Substitutions in an antibody Fv against a bacterial DUF1905 protein

The target is a bacterial DUF1905 domain-containing protein: MDDATWTFDAELWRDGAWHFVTVPDDVSDEVEERFGPTAAGFGSVRVEVTVGATTWRTSVFPSAQQRAYALPVKKPVRTAEGLDEGGTASFTLRVLAH

The starting Fv, numbered sequentially along its heavy (HC) and light (LC) chains, is: VH: QVQLQESGPGLVKPSETLSLTCTVSGFITDYWEMHWVRQAPGKGLEWLGVIMDEGLALYNTPFTSRLTISVDTSKNQFSLKLSSVTAADTAVYYCARDGDTNDVHWGQGTLVTVSS VL: EIVLTQSPDFQSVTPKEKVTITCRASQSIRNNLHWYQQKPDQSPKLLIKHASYKASGIPSRFSGSGSGTDFTLTINSLEAEDAATYYCQQSDILPVTFGQGTKLEIK

Predicted complex (target, then binder):
């Protein structure tokens, strides 16, 4: 069974009111290679993400500044898991697109 | 079938705020992204930004100080506000949705003219 | 920001001829290059996604090729209805950018 799931450690960074983690280069490259061709024409990939006890769905976007996918981490998730800018956590990412 | 329709005033005076709405018929999903793209008369396409569920918006760099993209999920409406407009903001404005069918759905566009 | 440069800007072509339009990216965008067709007073219509995959309902005369920085849209046997402006668009890195367009007219 093809398992489109990765786990990685990442640090939260902030751009304005929004918080993100960078999907590591190796995971970003694999996601792009396997699922980029099935993405819509604007480049986002739909994902389900787990951190701690919290699971939610969102999209990852290609980021020029990060040269990788950026994963937005919304405030309800940050509040539930005690995550702040500069904090590091383990994220499990599952691609939903196909 | 998802349909997108842009609407707005058509004419906006310089220095004022351009305000547009994109209405999505039959659209209810847990996760979505809505893009705004504009095209000045006789010119090419320019991406303005995107909004995702829960209101996360990302903007093209030249517009970060003037552009707000928002959503009202209770009305299936996406909004664009561009402040301090000049004649350079005259364009046809499109909303476009990345589709779950491997296609991009575009609205028909609405012309906004910035003139005294 | 990634600049996409199309060639030619304008081409007048005879029906049934083969037409080639190119798009060059300022840096590698892998296969994340898409082609749109836009007729006067209409919204853009997706033709080719990810360099070479035809969108739904697109006639077989349209094809795309290339990777990295150099991409080509080909119309193998031009029809009168293909008179339009064609744009390439990249999705490799935000912000999304478009080429300047190539206008095709029928002789």
């Amino acid at each position: 069974m093809d398992d489109a799931t990765w786990t990685f450690d990442a640090e939260l960074w902030r751009d304005g009111a929004w918080h993100f983690v960078t999907v590591p280069d190796d995971v970003s490259d694999e996601v792009e290679e396997r699922f980029g061709p099935t993405a819509a024409g604007f480049g986002s990939v739909r994902v389900e993400v787990t951190v701690g006890a919290t699971t939610w769905r969102t999209s990852v976007f290609p980021s020029a500044q990060q040269r990788a996918y950026a994963l937005p981490v919304k405030k309800p998730v940050r509040t539930a898991e005690g995550l702040d800018e500069g904090g590091t956590a383990s994220f499990t990412l599952r691609v939903l697109a196909h | 079938q998802v349909q997108l329709q842009e609407s707005g005033p058509g004419l906006v005076k310089p220095s004022e705020t351009l305000s547009l709405t994109c209405t999505v018929s039959g659209f209810i999903t847990d996760y979505w992204e809505m893009h705004w793209v504009r095209q000045a008369p006789g010119k090419g396409l320019e991406w303005l930004g995107v909004i995702m569920d829960e209101g996360l918006a990302l903007y093209n760099t030249p517009f970060t100080s003037r552009l707000t993209i928002s959503v009202d999920t209770s009305k299936n409406q996406f909004s664009l506000k561009l402040s301090s407009v000049t004649a350079a903001d005259t364009a046809v404005y499109y909303c476009a949705r990345d589709g779950d069918t491997n296609d991009v759905h575009w609205g028909q566009g609405t012309l906004v003219t910035v003139s005294s | 920001e990634i600049v996409l440069t199309q060639s030619p800007d304008f081409q007048s072509v005879t029906p049934k001829e083969k037409v080639t339009i190119t798009c060059r990216a300022s840096q590698s965008i892998r296969n994340n290059l898409h082609w749109y067709q836009q007729k006067p007073d209409q919204s853009p219509k997706l033709l080719i996604k990810h360099a070479s995959y035809k969108a739904s309902g697109i006639p077989s005369r349209f094809s795309g090729s290339g990777s990295g920085t150099d991409f080509t849209l080909t119309i193998n046997s031009l029809e009168a209805e293909d008179a339009a402006t064609y744009y390439c668009q990249q999705s490799d890195i935000l912000p999304v950018t478009f080429g300047q367009g190539t206008k095709l007219e029928i002789k």

All structures and outcomes here are computed predictions, untested by experiment.

The first mutant is HC Y31→F + L56→Y. HC Y31 rests against target R46, and HC L56 against target W18, F20 and P72. The mutant is predicted to bind better and becomes the working design. The phenylalanine adds target T58, while the tyrosine meets target W18, F20 and F61 and hydrogen-bonds to D15. A ring plausibly suits this aromatic patch, though either substitution could be responsible.

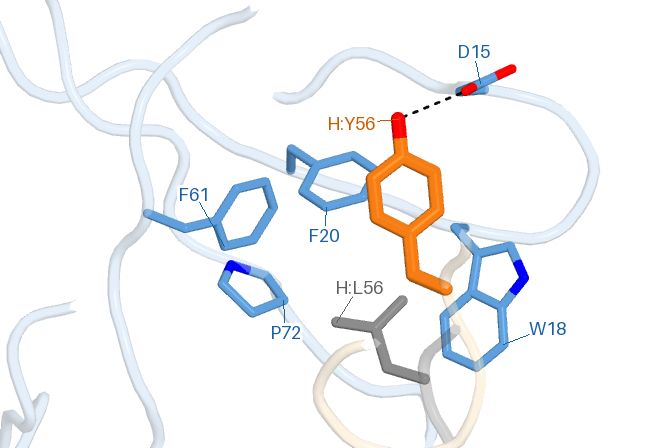
HC L56→Y, old side chain gray and new orange, with target D15, W18, F20, F61 and P72 in blue. In every panel, a dashed line is a polar contact in that particular model; the discussion ignores those that don't recur across predictions.

HC Y56→R + D98→S + LC S91→D replaces that tyrosine, an aspartate bonded to the backbone of target G41 and F42, and a serine touching F42. It is predicted to bind far worse. No reliable pose emerges, so lost aromatic packing and a charge beside target F42 are only possible explanations.

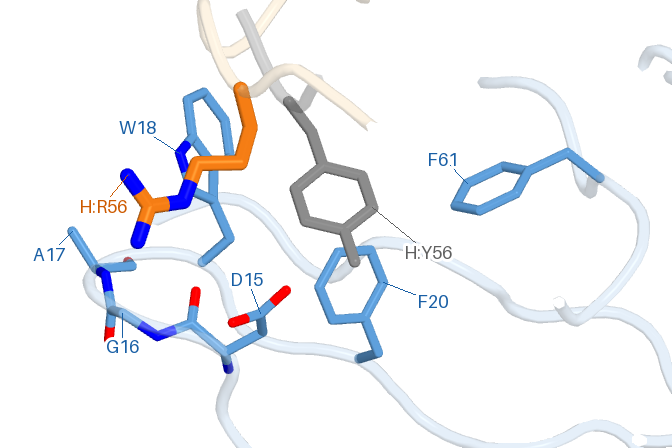
HC Y56→R laid onto the earlier pose, with target D15, W18, F20 and F61.

HC E54→D shortens a glutamate that only grazes target W18 and K74. The change is computed to be unfavorable. The aspartate forms a salt bridge with target K74, but HC D53 loses its bond to target T58 and HC Y56 leaves target F20, which may outweigh the gain.

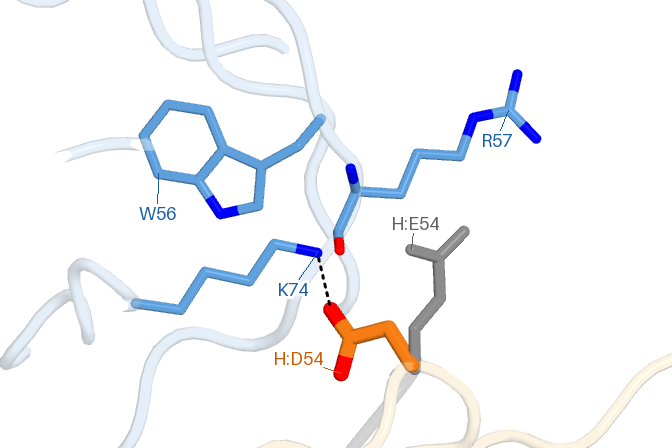
HC E54→D, the old binder laid onto the new pose, with target W56, R57 and K74.

In HC G55→K + A96→G, the glycine skims target W18 and the alanine contacts target F42. This mutant comes out behind in the prediction. The lysine adds little, while HC G96 hardly reaches target F42 and LC V96 loses it, suggesting a loosened pocket around that ring.

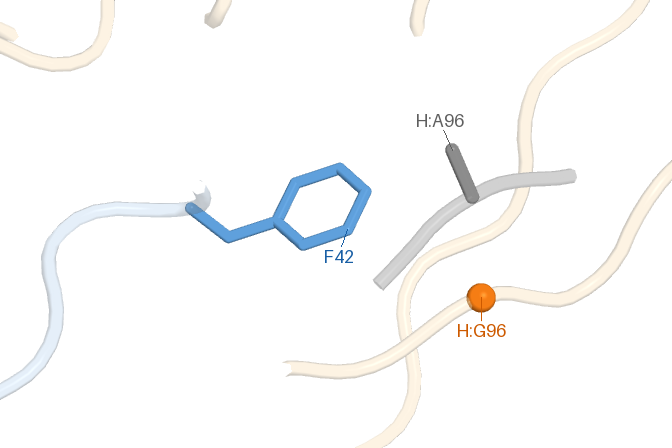
HC A96→G beside target F42.

LC Q27→L + R30→H alters a glutamine with no stable contact and an arginine lying against target E32 and R67. Predicted binding is worse. Neither new residue holds a contact, so losing target E32 perhaps costs more than relieving repulsion from R67 returns.

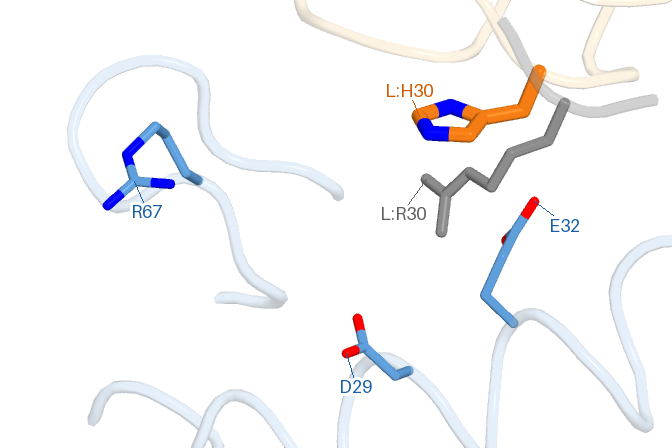
LC R30→H with target D29, E32 and R67.

LC H50→M + Q89→S + L94→M replaces residues that, respectively, bond to the backbone of target G36, bond to that of G41, and touch P62. The combination is computed to be unfavorable. The methionines touch target G36 and P62, but both hydrogen bonds vanish, as does one from LC H34 to target G41. This stretch of backbone probably needs polar partners.

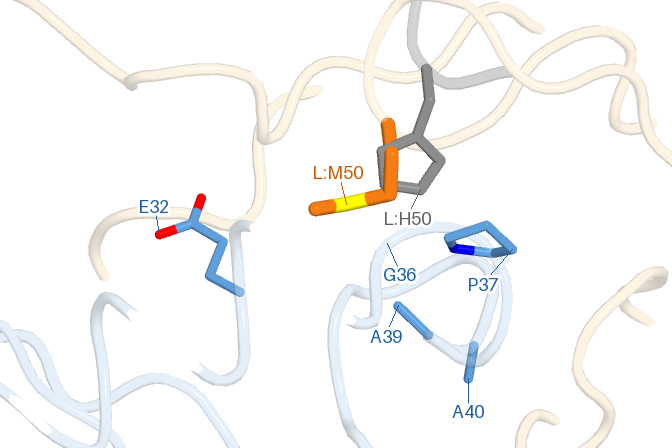
LC H50→M with target G36, P37, A39 and A40.

HC L58→F + LC I93→F + L94→W changes aliphatic residues touching target F61, A64 and P62, respectively. It comes out ahead in the prediction and becomes the working design. HC F58 keeps target F61, and LC F93 spreads over target P62, S63, A64 and R67. LC W94 lies against target S44, F61 and P62 and bonds to the backbone of F42 and P62. Broader coverage by the rings is the likely benefit, although their shares cannot be separated.

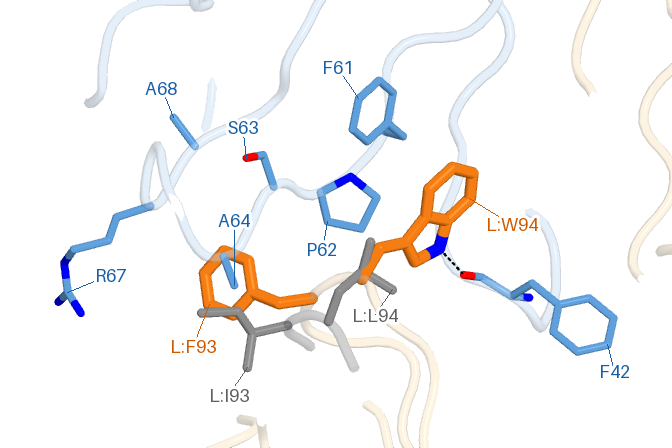
LC I93→F + L94→W with target F42, F61, P62, S63, A64 and R67.

LC R30→H + H34→S removes an arginine now salt-bridged to target E32 and a histidine bonded to the target G41 backbone. Predicted binding is about unchanged. Both replacements only brush their partners, but new hydrogen bonds, from HC E54 to target T58 and LC K49 to target A39, may compensate. The mutant is not kept.

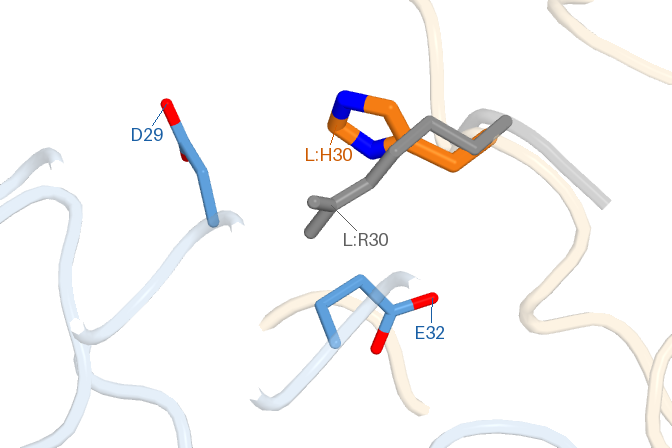
LC R30→H with target D29 and E32.

HC G55→K + LC F93→Y involves the glycine near target W18 and the ring covering target P62 to A64 and R67. It comes out level in the prediction and is set aside. The lysine now leans on target W18, and the tyrosine repeats the old contacts, its hydroxyl apparently adding little.

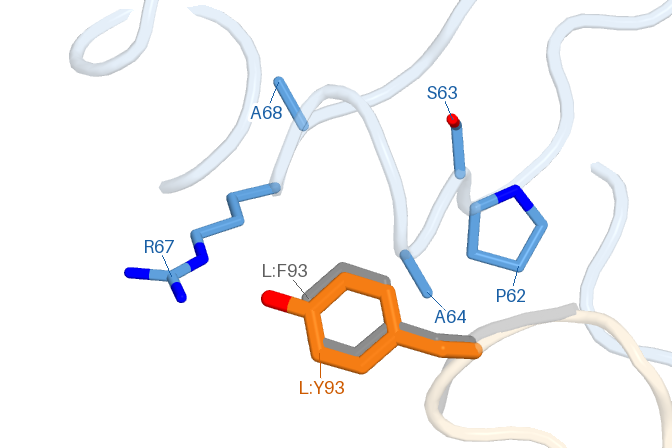
LC F93→Y with target P62, S63, A64 and R67.

In HC M52→D + D100→E + V104→A, the methionine contacts target F61, the aspartate grazes H98 and the valine contacts F42. The mutant is predicted to bind worse. HC A104 retains target F42 and HC E100 has no stable partner, while HC D52 scarcely reaches target F61 and HC F58 loses it. A carboxylate is probably a poor neighbor for that hydrophobic ring.

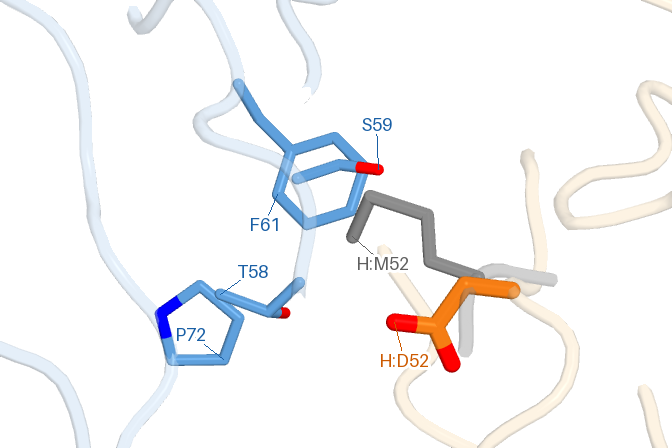
HC M52→D with target T58, S59, F61 and P72.

HC E33→S + H35→Y + LC W94→Y changes a glutamate bonded to target S44, a histidine against target F42 and the tryptophan bonded to the F42 backbone. It is computed to be strongly unfavorable. Both new HC residues bond to target S44, but LC Y94 lacks the tryptophan's bond to F42, and HC A96 and D98 also lose interactions there. The larger ring at HC 35 may distort the pocket.

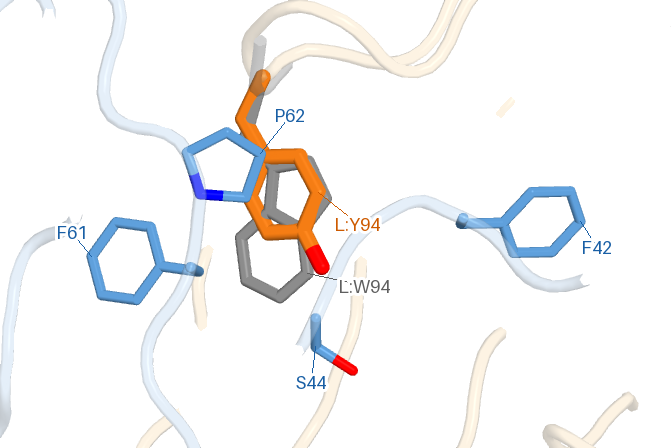
LC W94→Y with target F42, S44, F61 and P62.

HC D98→E lengthens the aspartate bonded to the backbone of target G41 and F42. The substitution is computed to be neutral and is not adopted. The glutamate bonds to target F42 and G43 instead, seemingly an even trade.

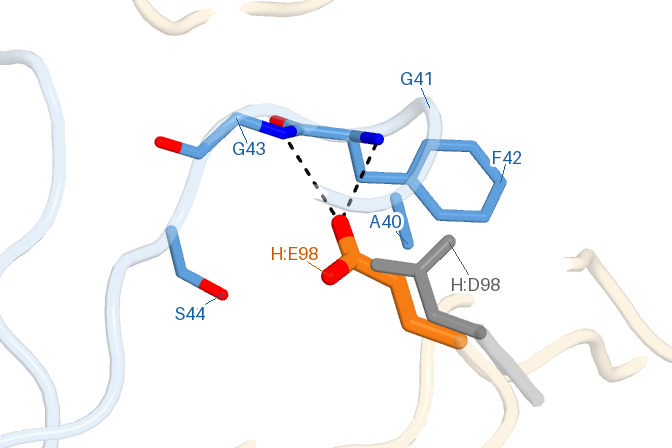
HC D98→E with target A40, G41, F42 and G43.

HC E54→D is next made in the present working design, where the glutamate already forms a salt bridge with target K74. The mutant is predicted to bind better and is carried forward. The aspartate keeps the bridge, touches target W18 and hydrogen-bonds to T58. The same substitution was unfavorable before the rings arrived at HC 58, LC 93 and LC 94, so these may settle a pose that fits the shorter acid.

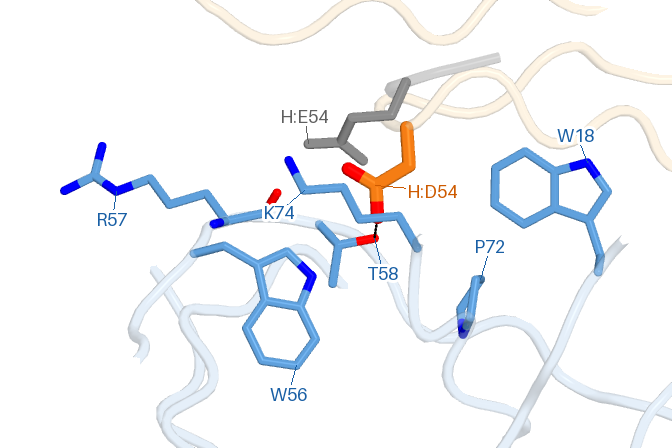
HC E54→D with target W18, T58 and K74.

HC H35→F + Y56→V + LC N32→H replaces the histidine against target F42, the tyrosine on target W18, F20 and F61, and an asparagine bonded to target E32. It falls far behind in the prediction. HC F35 and LC H32 preserve their predecessors' contacts, but the valine reaches only target W18, and HC D54 loses target W18 and T58. Uncovering the aromatic patch is a likely contributor.

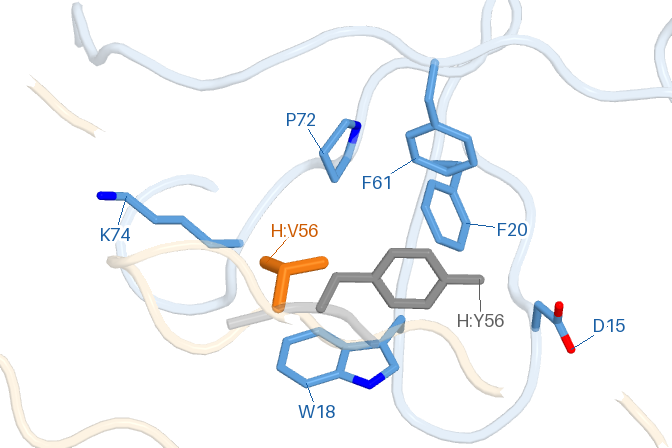
HC Y56→V with target W18, F20 and F61.

HC D54→G deletes the side chain engaging target W18, T58 and K74. Binding is predicted to be worse. Glycine retains only a glancing contact with target W18, which suggests that the salt bridge and hydrogen bond matter.

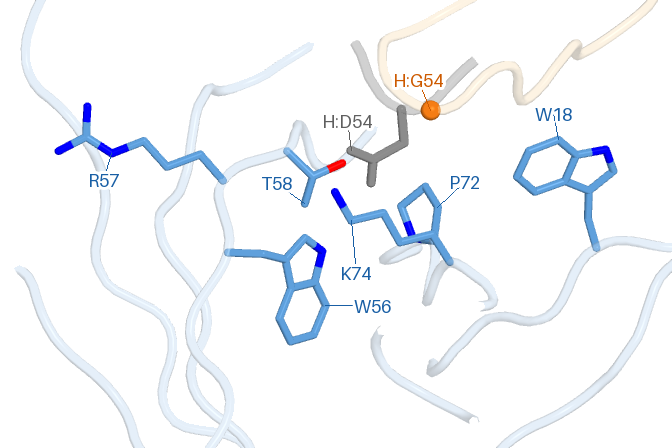
HC D54→G with target W18, T58 and K74.

HC D98→E + T101→S changes the aspartate on target A40 to F42 and a threonine without a stable contact. The prediction shows no clear difference, and the working design stands. The serine stays free, while the glutamate touches target A40 without the backbone bonds. A new bond from HC N102 to target T38 may offset their loss.

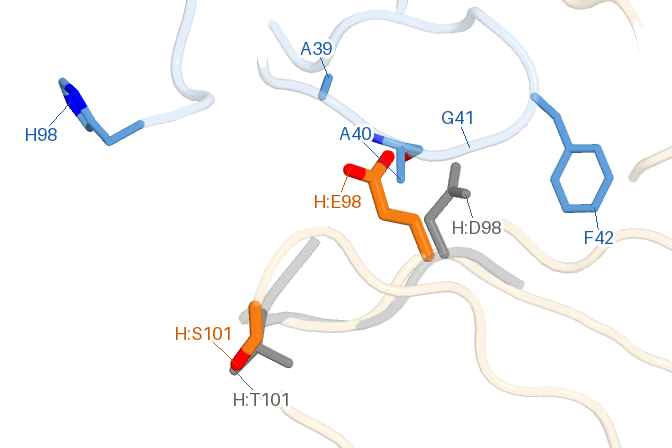
HC D98→E + T101→S with target A40, G41, F42 and H98.

HC T29→D puts a charge in place of a threonine with no lasting target contact. It is computed to be neutral and is not retained. A salt bridge forms with target R46, but such pairs often barely repay the cost of shedding water.

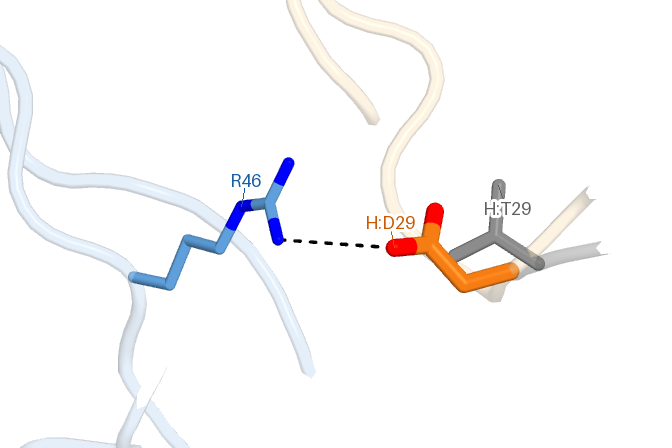
HC T29→D with target R46.

In HC D30→W + H35→W + LC F93→Y, the aspartate grazes target R57, the histidine contacts F42, and the phenylalanine covers P62 to A64 and R67. The mutant is predicted to bind far worse. HC W30 reaches target R46, R57 and L96, and HC W35 touches target G41 and F42, but HC A96 loses F42 and HC D98 its bond to G41. Since LC Y93 keeps its contacts and was tolerated earlier, the tryptophans are the likelier cause, perhaps through crowding at HC 35.

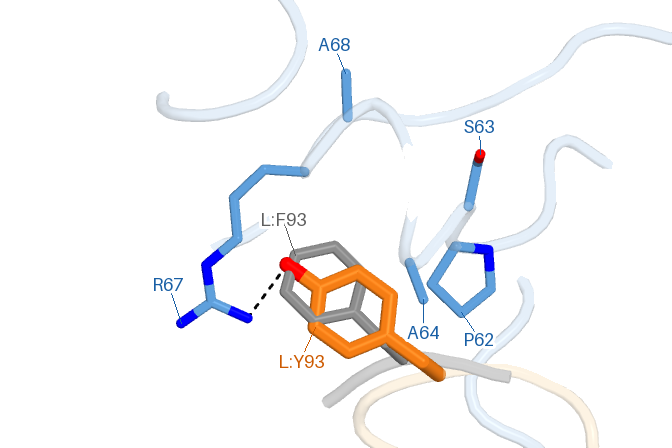
LC F93→Y with target P62, S63, A64 and R67.

The best design carries HC Y31→F + E54→D + L56→Y + L58→F + LC I93→F + L94→W. Its interface is modelled with confidence, and it is predicted to bind far better than the start: VH: QVQLQESGPGLVKPSETLSLTCTVSGFITDFWEMHWVRQAPGKGLEWLGVIMDDGYAFYNTPFTSRLTISVDTSKNQFSLKLSSVTAADTAVYYCARDGDTNDVHWGQGTLVTVSS VL: EIVLTQSPDFQSVTPKEKVTITCRASQSIRNNLHWYQQKPDQSPKLLIKHASYKASGIPSRFSGSGSGTDFTLTINSLEAEDAATYYCQQSDFWPVTFGQGTKLEIK

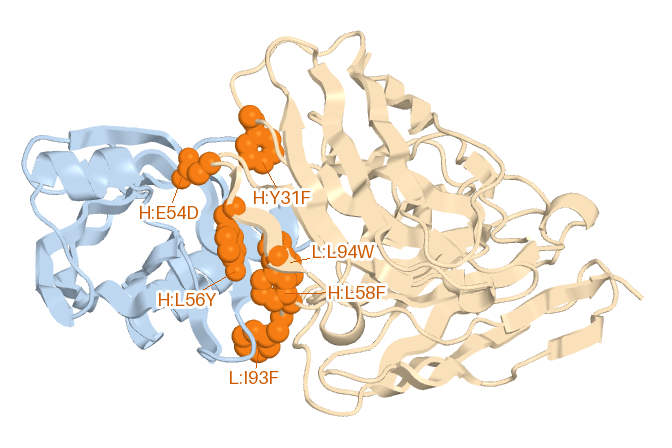
The final complex, target pale blue and binder pale orange, with side chains that differ from the start as orange spheres.

The predictions favor a binder that encloses target F42 in a close-fitting pocket of HC H35, A96 and V104 with LC S91 and V96. They favor polar partners for the target backbone from G36 to F42, supplied by LC H34, H50 and Q89 and by either acid at HC 98. Around this core they prefer aromatic coverage: HC Y56 on target W18, F20 and F61, HC F58 alongside HC M52 on target F61, and LC F93 or Y93 with LC W94 along target F61 to A64. With those rings present, aspartate is the preferred residue at HC 54, facing target T58 and K74.

The predictions disfavor larger rings at HC 35, glycine at HC 54 or 96, valine or arginine at HC 56, and acids at HC 52 or LC 91, although all but the HC 54 result come from combined substitutions. Extra contacts at the rim, such as a salt bridge to target R46, bring no evident predicted gain.